Designing a minibinder against a Tenacibaculum VapC toxin

How does a small helical protein hold on to a surface where oily side chains lie among carboxylates? Covering hydrophobic groups is generally favorable, but stripping water from nearby charges has a cost. That is the problem posed by this site on a VapC family toxin from a type II toxin-antitoxin system of Tenacibaculum.

The target sequence is: MAIIKTSNYIVKPNDNFFFDTNVWLHIYAPFSEYNIDKQKKFSSFFEKVIDRDAIIWVNSMVISEIANVIVRDRYKKYKFDNKVFDLKFKDFWKKKEKITAVEDAKSIINLILELDITEQMPDSFNSINIEKDLDKYYGSLDYNDAFITHLCVQKGYLIVTEDADFLDFKHLLTNIIN

The starting binder is: SEELDRLVDELVDRAMSENADVVAELTKKPGQARILRKNAAKKMRRFLKEGRSPREAFNMVTDYFHRVQ

Predicted starting complex, target first:
């Protein structure tokens, strides 16, 4: 198993992908701080996946991370635009302007979940044994990435990510697509 | 089929044209118009294959644009 560049991978019908949180953010997040080259790269790959009718699996952790990143970005923008640099996130959450941040997060979540090619991935949390299933990943990867890696290895899913931390596990899998 | 493909393209073109303000909101970044069109076409094809009339499929894709706005 190897790292394969998005430009080199030939998408097949019935391929099963898992896009990590940052890949979805590159495709759909409006943030000017995201690298436009990464946006074009992962959007082009996403178009290939759509064209071939492959499947992208999405779990609750990815959705949760997307929502948090978008809302936190809007909070940072609010502080900058209104020059309230010491405003705490808790206090932003009390403001009416939080409603727009939530709506922006919902819009992006809906774009992902309303795709014909995305599937909501069953969470095997009820059957997870931390020591047996996760110890080989957790520590090198954060918990969410470790959990997702375990599931993707078990299912034979192709992980799409730019995260260098996944390189340590290329020998266990299923291609890592970068 | 070619006939189905032509119908899908016509309905998607109309749905995007008639909802241009929503589509503009969804397609501000490079490539987003192509992605939205591809997603809309896939939905339109699915609805027609499921037995929906062209009008029903059109309305369902229009509803999709507004749900993701």
């Amino acid at each position: 198993m190897a790292i394969i560049k998005t430009s080199n991978y030939i998408v097949k019908p019935n391929d099963n992908f898992f896009f990590d949180t940052n890949v979805w953010l590159h495709i759909y997040a409006p943030f000017s701080e995201y690298n436009i080259d990464k946006q074009k790269k992962f959007s082009s790959f996403f178009e290939k996946v759509i064209d071939r009718d492959a499947i992208i699996w999405v779990n609750s952790m990815v959705i949760s991370e997307i929502a948090n990143v978008i809302v936190r970005d809007r909070y940072k923008k609010y502080k900058f635009d209104n020059k309230v640099f010491d405003l705490k996130f808790k206090d932003f959450w009390k403001k009416k302007e939080k409603i727009t941040a939530v709506e922006d997060a919902k819009s992006i979540i809906n774009l992902i979940l309303e795709l014909d090619i995305t599937e909501q991935m069953p969470d095997s949390f009820n059957s997870i044994n931390i020591e047996k299933d996760l110890d080989k990943y957790y520590g090198s990867l954060d918990y969410n990435d470790a959990f997702i890696t375990h599931l993707c290895v078990q299912k034979g899913y192709l992980i799409v990510t730019e995260d260098a931390d996944f390189l340590d596990f290329k020998h266990l899998l299923t291609n890592i697509i970068n | 089929s070619e006939e189905l493909d032509r119908l899908v393209d016509e309905l998607v073109d109309r749905a995007m044209s008639e909802n241009a303000d929503v589509v503009a909101e969804l397609t501000k970044k490079p490539g987003q118009a192509r992605i939205l069109r591809k997603n809309a076409a896939k939905k339109m094809r699915r609805f027609l294959k499921e037995g929906r009339s062209p009008r029903e499929a059109f309305n369902m894709v229009t509803d999709y644009f507004h749900r993701v706005q």

Every structure and binding outcome here is computed, not measured.

The site combines the target's hydrophobic F46, I50, L111, L115 and I117 with its acidic E47, D51, D53, E114 and D116. The binder faces it with helix 2, the preceding loop and the end of helix 3. Each mutant is made from, and compared with, the current lead, which at first is the starting binder. Target residues are labelled as such, and all others belong to the binder.

Problem: What does K29→R + K43→E + R46→H do, with one replacement in the loop and two in helix 2?

Solution: Predicted affinity is far lower, and the mutant cannot be placed reliably on the target. In the current lead, K29 hydrogen-bonds to the backbone of target A29, while K43 and R46 both form salt bridges with target D116. Glutamate probably repels that aspartate, and a mostly neutral histidine would do little to compensate, though the individual effects cannot be separated.

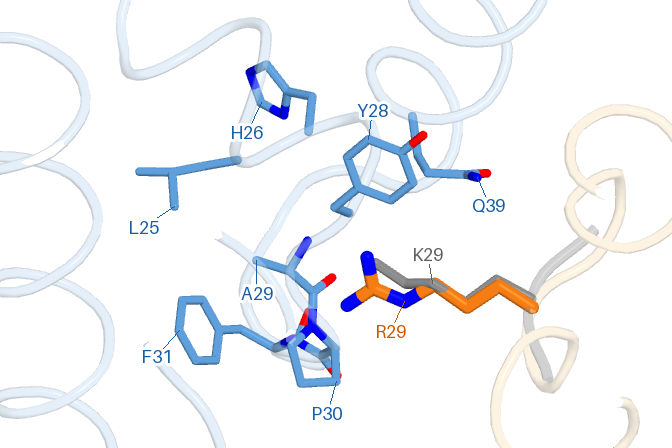
K29→R is laid onto the current lead's pose near target A29, P30 and Q39, with the old side chain gray, the new one orange and target residues blue. Each close-up shows one of several predicted models, with close polar atoms joined by dashes; the text goes by what most predictions agree on, which may be fewer bonds.

Problem: Does R52→H, in the loop after helix 2, make a difference?

Solution: Predicted binding is essentially unchanged, so the current lead stays. Neither arginine nor histidine makes a lasting contact with the target from here, which suggests that this charge matters little to the interface.

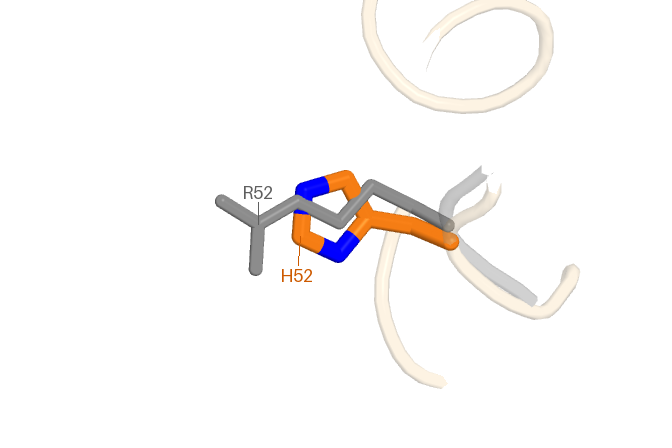
R52→H is shown with no target residue near enough to draw.

Problem: How does K38→D + Y64→H + R67→G fare, spanning helices 2 and 3?

Solution: It is predicted to destabilize the complex severely, leaving no dependable binding geometry. K38 normally lies against target E47 and I50 and pairs with target D51, so an aspartate would face like charges. Y64 rests on target E114, with which R67 forms a salt bridge. Repulsion on one helix and a lost charge pair on the other may both contribute.

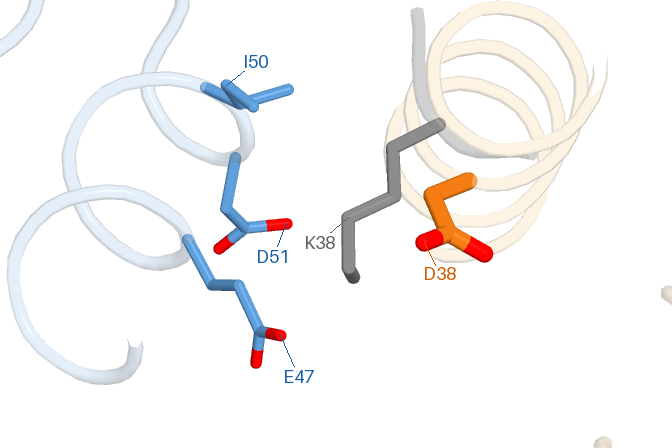
K38→D is shown beside target E47, I50 and D51.

Problem: What if three basic residues in these helices become neutral, in K38→L + K42→A + R67→Y?

Solution: The result is a large predicted loss, with no credible docked arrangement. K42 lies against target I50, D116 and I117, hydrogen-bonds to the backbone of target I50 and pairs with target D53. Alanine offers neither that reach nor that charge. The mutant also gives up the salt bridges from K38 to target D51 and from R67 to target E114, so K42 cannot be singled out.

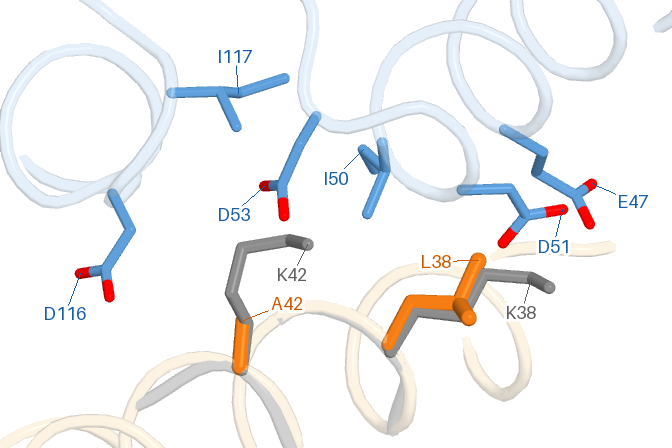
K42→A and K38→L are overlaid on the current lead's pose near target I50, D51, D53 and D116.

Problem: Does a hydrophobic residue in the loop, K29→L, change binding?

Solution: Predicted affinity stays about level, and the replacement is not adopted. The lysine contacts target Q39 and hydrogen-bonds to the backbone of target A29, whereas the leucine leans on target Y34. One modest contact appears to stand in for another.

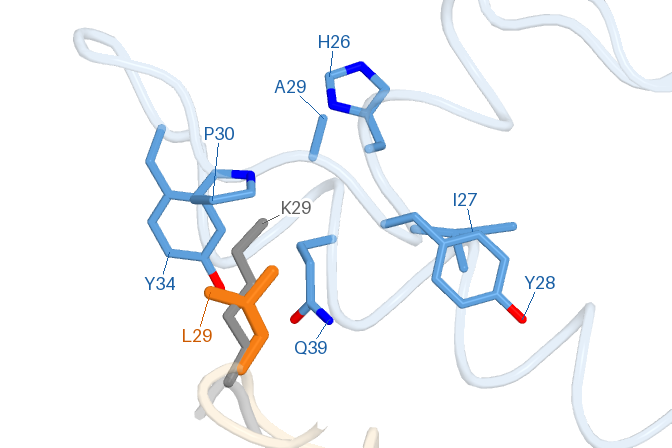
K29→L appears with target A29, Y34 and Q39.

Problem: What follows from R34→Y, on its own in helix 2?

Solution: This mutant is predicted to bind far more weakly. R34 lies along target E47 and forms a salt bridge with it, and with tyrosine the binder's placement becomes uncertain. The loss belongs to this replacement alone, probably because a rigid, neutral ring cannot pair with a carboxylate as arginine does.

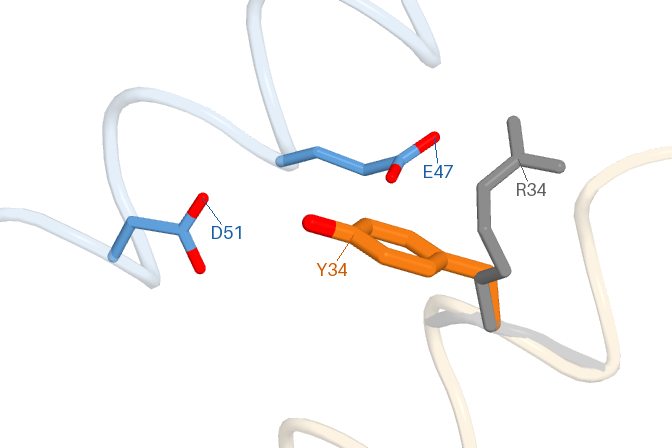
R34→Y is superimposed on the current lead's pose beside target E47 and D51.

Problem: How does the complex respond to I35→M + N39→G + R67→Q?

Solution: Predicted affinity falls steeply, and no trustworthy pose emerges. I35 sits against target S43, F46 and E47, and N39 against target L115. Methionine changes the shape of the first contact, while glycine removes the second side chain and may loosen helix 2. Glutamine also lacks the charge that R67 offers target E114. Any of these could matter.

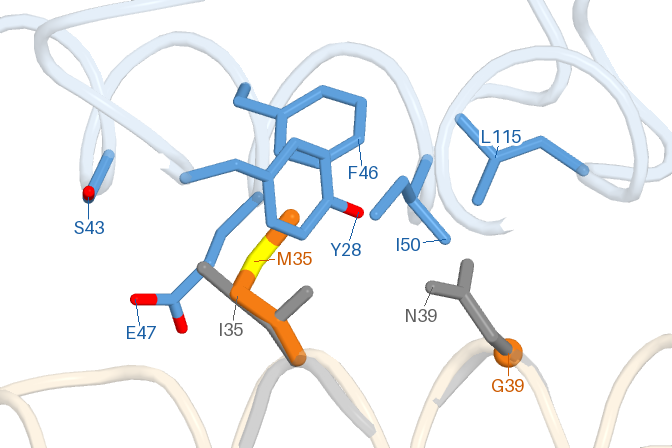
I35→M and N39→G are laid onto the current lead's pose near target S43, F46, E47 and L115.

Problem: What comes of adding positive charge to helices 2 and 3 with I35→R + R46→K + Y64→K?

Solution: A large loss is predicted, and the binding mode is left undefined. Arginine at 35 would bring a charge to the hydrophobic patch around target F46. Lysine at 46 has less reach toward target D116, and lysine at 64 removes the ring beside target E114. The causes are entangled, but extra positive charge is evidently not enough for this acidic site.

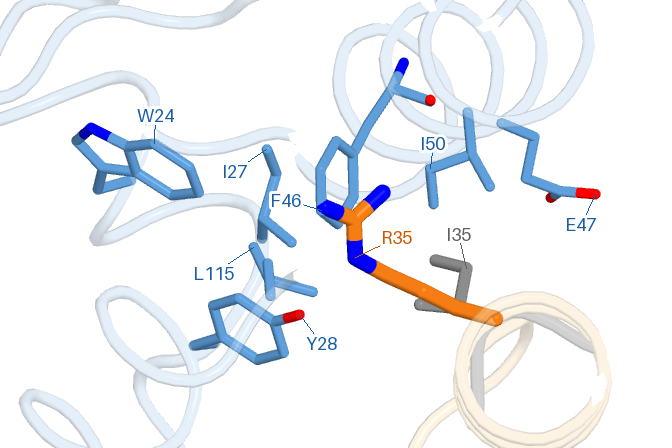
I35→R is overlaid on the current lead's pose among target Y28, F46, I50 and L115.

Problem: Does D13→T, in helix 1, affect the complex?

Solution: The prediction hardly moves, and the current lead is retained. Neither aspartate nor threonine engages the target consistently, so there is no evident contact to gain or lose.

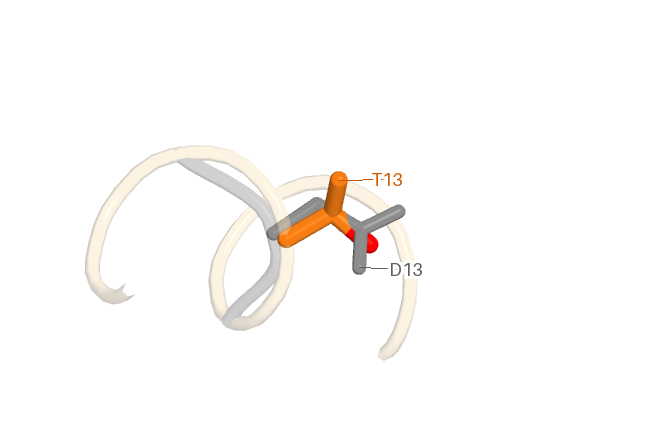
D13→T is shown without target residues, none being close enough.

Problem: What does Y64→R do by itself in helix 3?

Solution: It is predicted to destabilize the complex greatly. Y64 rests against target E114, so arginine might seem a natural partner, yet the mutant finds no well-defined position on the target. Histidine and lysine here also belong to mutants with large predicted losses. A reasonable inference is that tyrosine's broad ring matters more than an opposite charge.

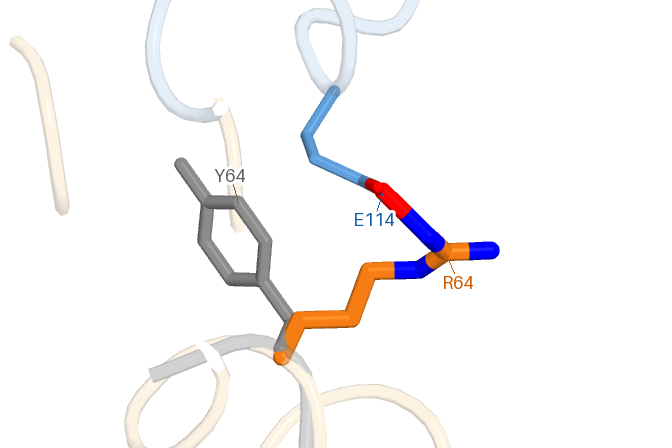
Y64→R is shown next to target E114.

Problem: How does D13→T + E25→D + G31→E fare, with two replacements in helix 1 and one early in helix 2?

Solution: Predicted affinity is higher, and this mutant becomes the current lead. G31 only grazes target E47, whereas E31 settles against target S43. Nearby, I35 gains contact with target Y28, and K29 moves its hydrogen bond from the backbone of target A29 to target Q39. Binder P30 loses its hydrogen bond to target Q39 and its contact with target K40. Positions 13 and 25 remain away from the interface. E31, which adds surface and suits a helix better than glycine, is therefore a plausible cause, but it is not tested alone.

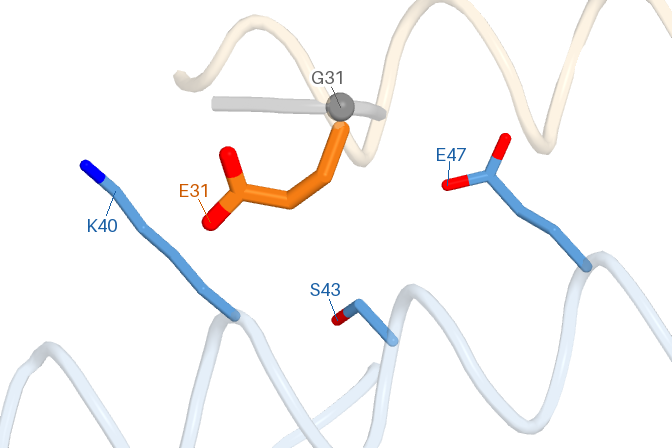
G31→E appears with target K40, S43 and E47.

Problem: What happens with neutral polar side chains in helices 2 and 3, in K38→S + R46→Q + R67→Q?

Solution: Binding is predicted to be much weaker, with no reliable pose. The original residues form salt bridges with target D51, D116 and E114, respectively. Serine and glutamine can make hydrogen bonds, but these apparently cannot make up for losing the charges together.

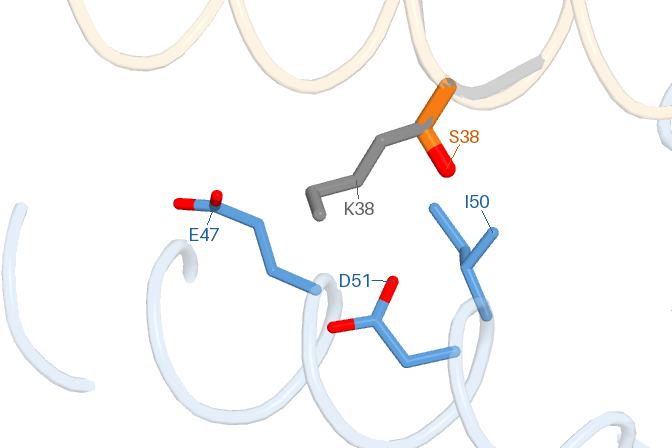
K38→S is placed on the current lead's pose near target E47, I50 and D51.

Problem: Where does K29→V + I35→T + K38→E leave the binder?

Solution: It suffers a large predicted loss and no longer docks convincingly. Valine cannot keep the side-chain hydrogen bond to target Q39. Threonine offers target Y28 and F46 less hydrophobic surface than isoleucine, and glutamate at 38 would face target E47 and D51. Poorer packing and repulsion are both plausible contributors.

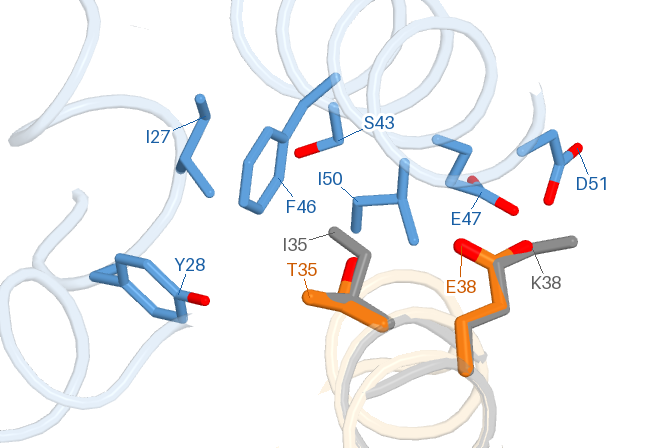
I35→T and K38→E are laid onto the current lead's pose near target Y28, F46, E47 and D51.

Problem: What is the effect of N39→K + K42→I + K43→R, all within helix 2?

Solution: Predicted affinity is much lower, and the modelled placement is unreliable. In the current lead, N39 hydrogen-bonds to target Y28 and touches target L115, a setting that may not accommodate a long, charged lysine. Isoleucine at 42 cannot pair with target D53. Arginine at 43 keeps the charge for target D116 but could alter the hydrogen bond to the backbone of target E114. Their shares of the loss are unknown.

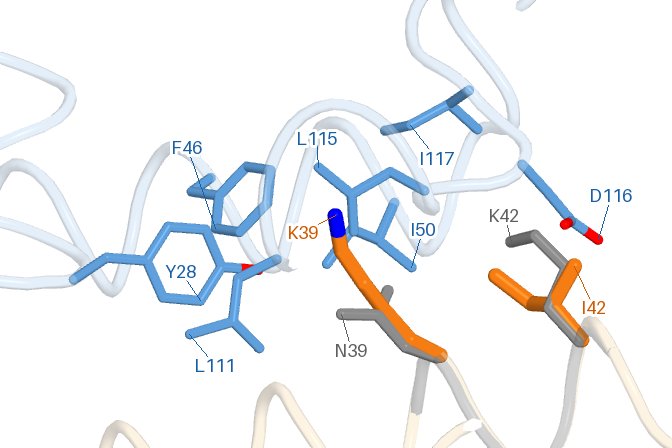
K42→I and N39→K are overlaid on the current lead's pose among target Y28, I50, L115 and D116.

Problem: How does K38→L behave on its own?

Solution: Predicted binding is about the same, so lysine stays. Leucine keeps the contact with target E47 but gives up target I50 and the salt bridge with target D51. That bridge thus seems dispensable here. This points toward K42→A or R67→Y in the earlier mutant containing K38→L, although that mutant came from a different lead.

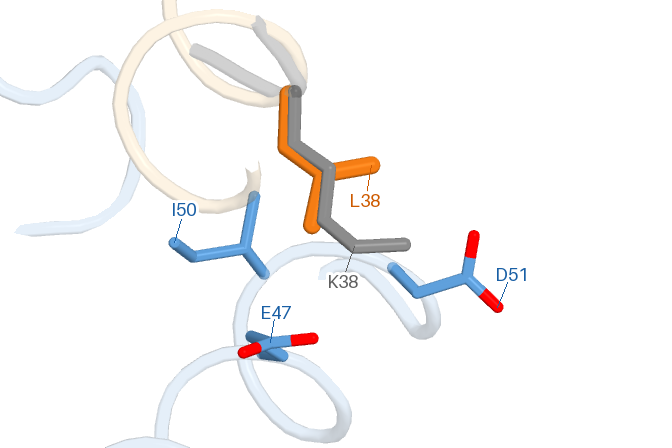
K38→L is shown with target E47, I50 and D51.

Problem: Does Q69→H, at the binder's C terminus, matter?

Solution: It brings a predicted gain and is carried into the current lead. Glutamine and histidine both merely brush target S107, so the contacts do not explain the improvement.

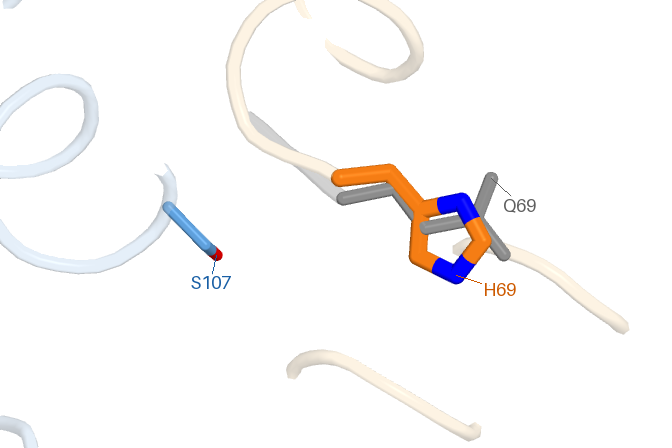
Q69→H is shown near target S107.

Problem: What does K29→L + R52→H + T62→S do, changing two loops and helix 3?

Solution: The mutant is predicted to bind more tightly, and all three replacements are kept. L29 trades the hydrogen bond to target Q39 for glancing contact with target P30 and Q39, while positions 52 and 62 have no persistent target contact before or after. K29→L and R52→H each made little difference to the starting binder, and T62→S is untested alone, so neither the contacts nor the comparisons identify the cause.

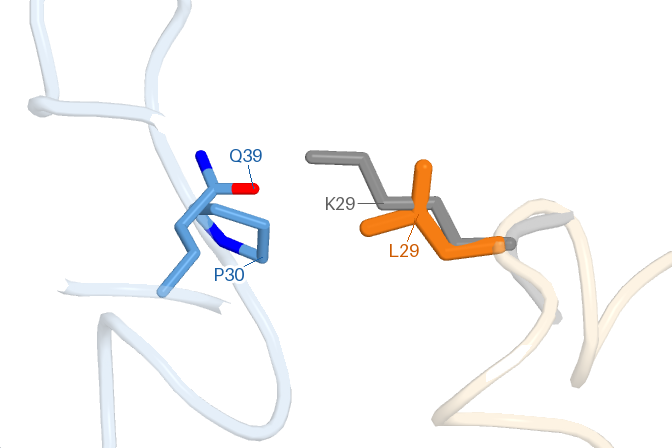
K29→L appears beside target P30 and Q39.

This last mutant is the best design overall, carrying D13→T + E25→D + K29→L + G31→E + R52→H + T62→S + Q69→H. Its interface is modelled with confidence, and its predicted affinity is far higher than that of the starting binder.

Its sequence is: SEELDRLVDELVTRAMSENADVVADLTKLPEQARILRKNAAKKMRRFLKEGHSPREAFNMVSDYFHRVH

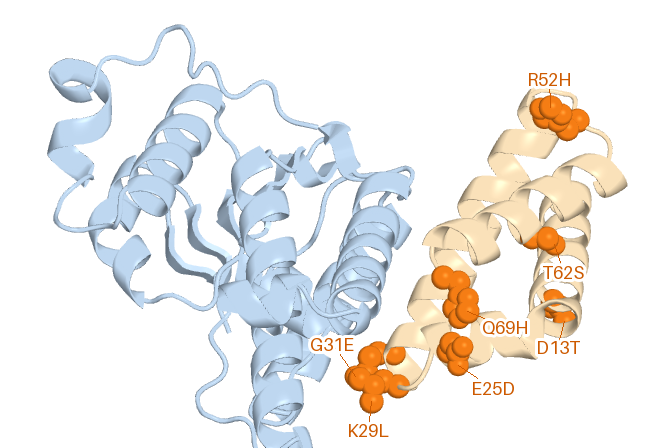
The whole final complex is shown with the target pale blue, the binder pale orange and the side chains that differ from the start as orange spheres.

The predictions favor a binder that meets this target's carboxylates with long basic side chains: R34 for target E47, K42 for target D53, K43 and R46 for target D116, and R67 for target E114. Of these, only R34 is tested by a single replacement. K38 pairs with target D51, but leucine serves about as well.

Among those charges, the favored design keeps hydrophobic I35 against target Y28 and F46, compact polar N39 by target Y28 and L115, aromatic Y64 on target E114, and V68 against target L111. The predicted gains leave all these residues in place and come with changes at the edges or away from the interface, including glutamate at 31 and histidine at 69.

The predictions argue most directly against tyrosine at 34 and arginine at 64. With less certainty, because the replacements come in groups, they also disfavor acidic residues at 38 or 43, giving up isoleucine at 35 or asparagine at 39, a nonpolar residue at 42, and removing several salt bridges at once.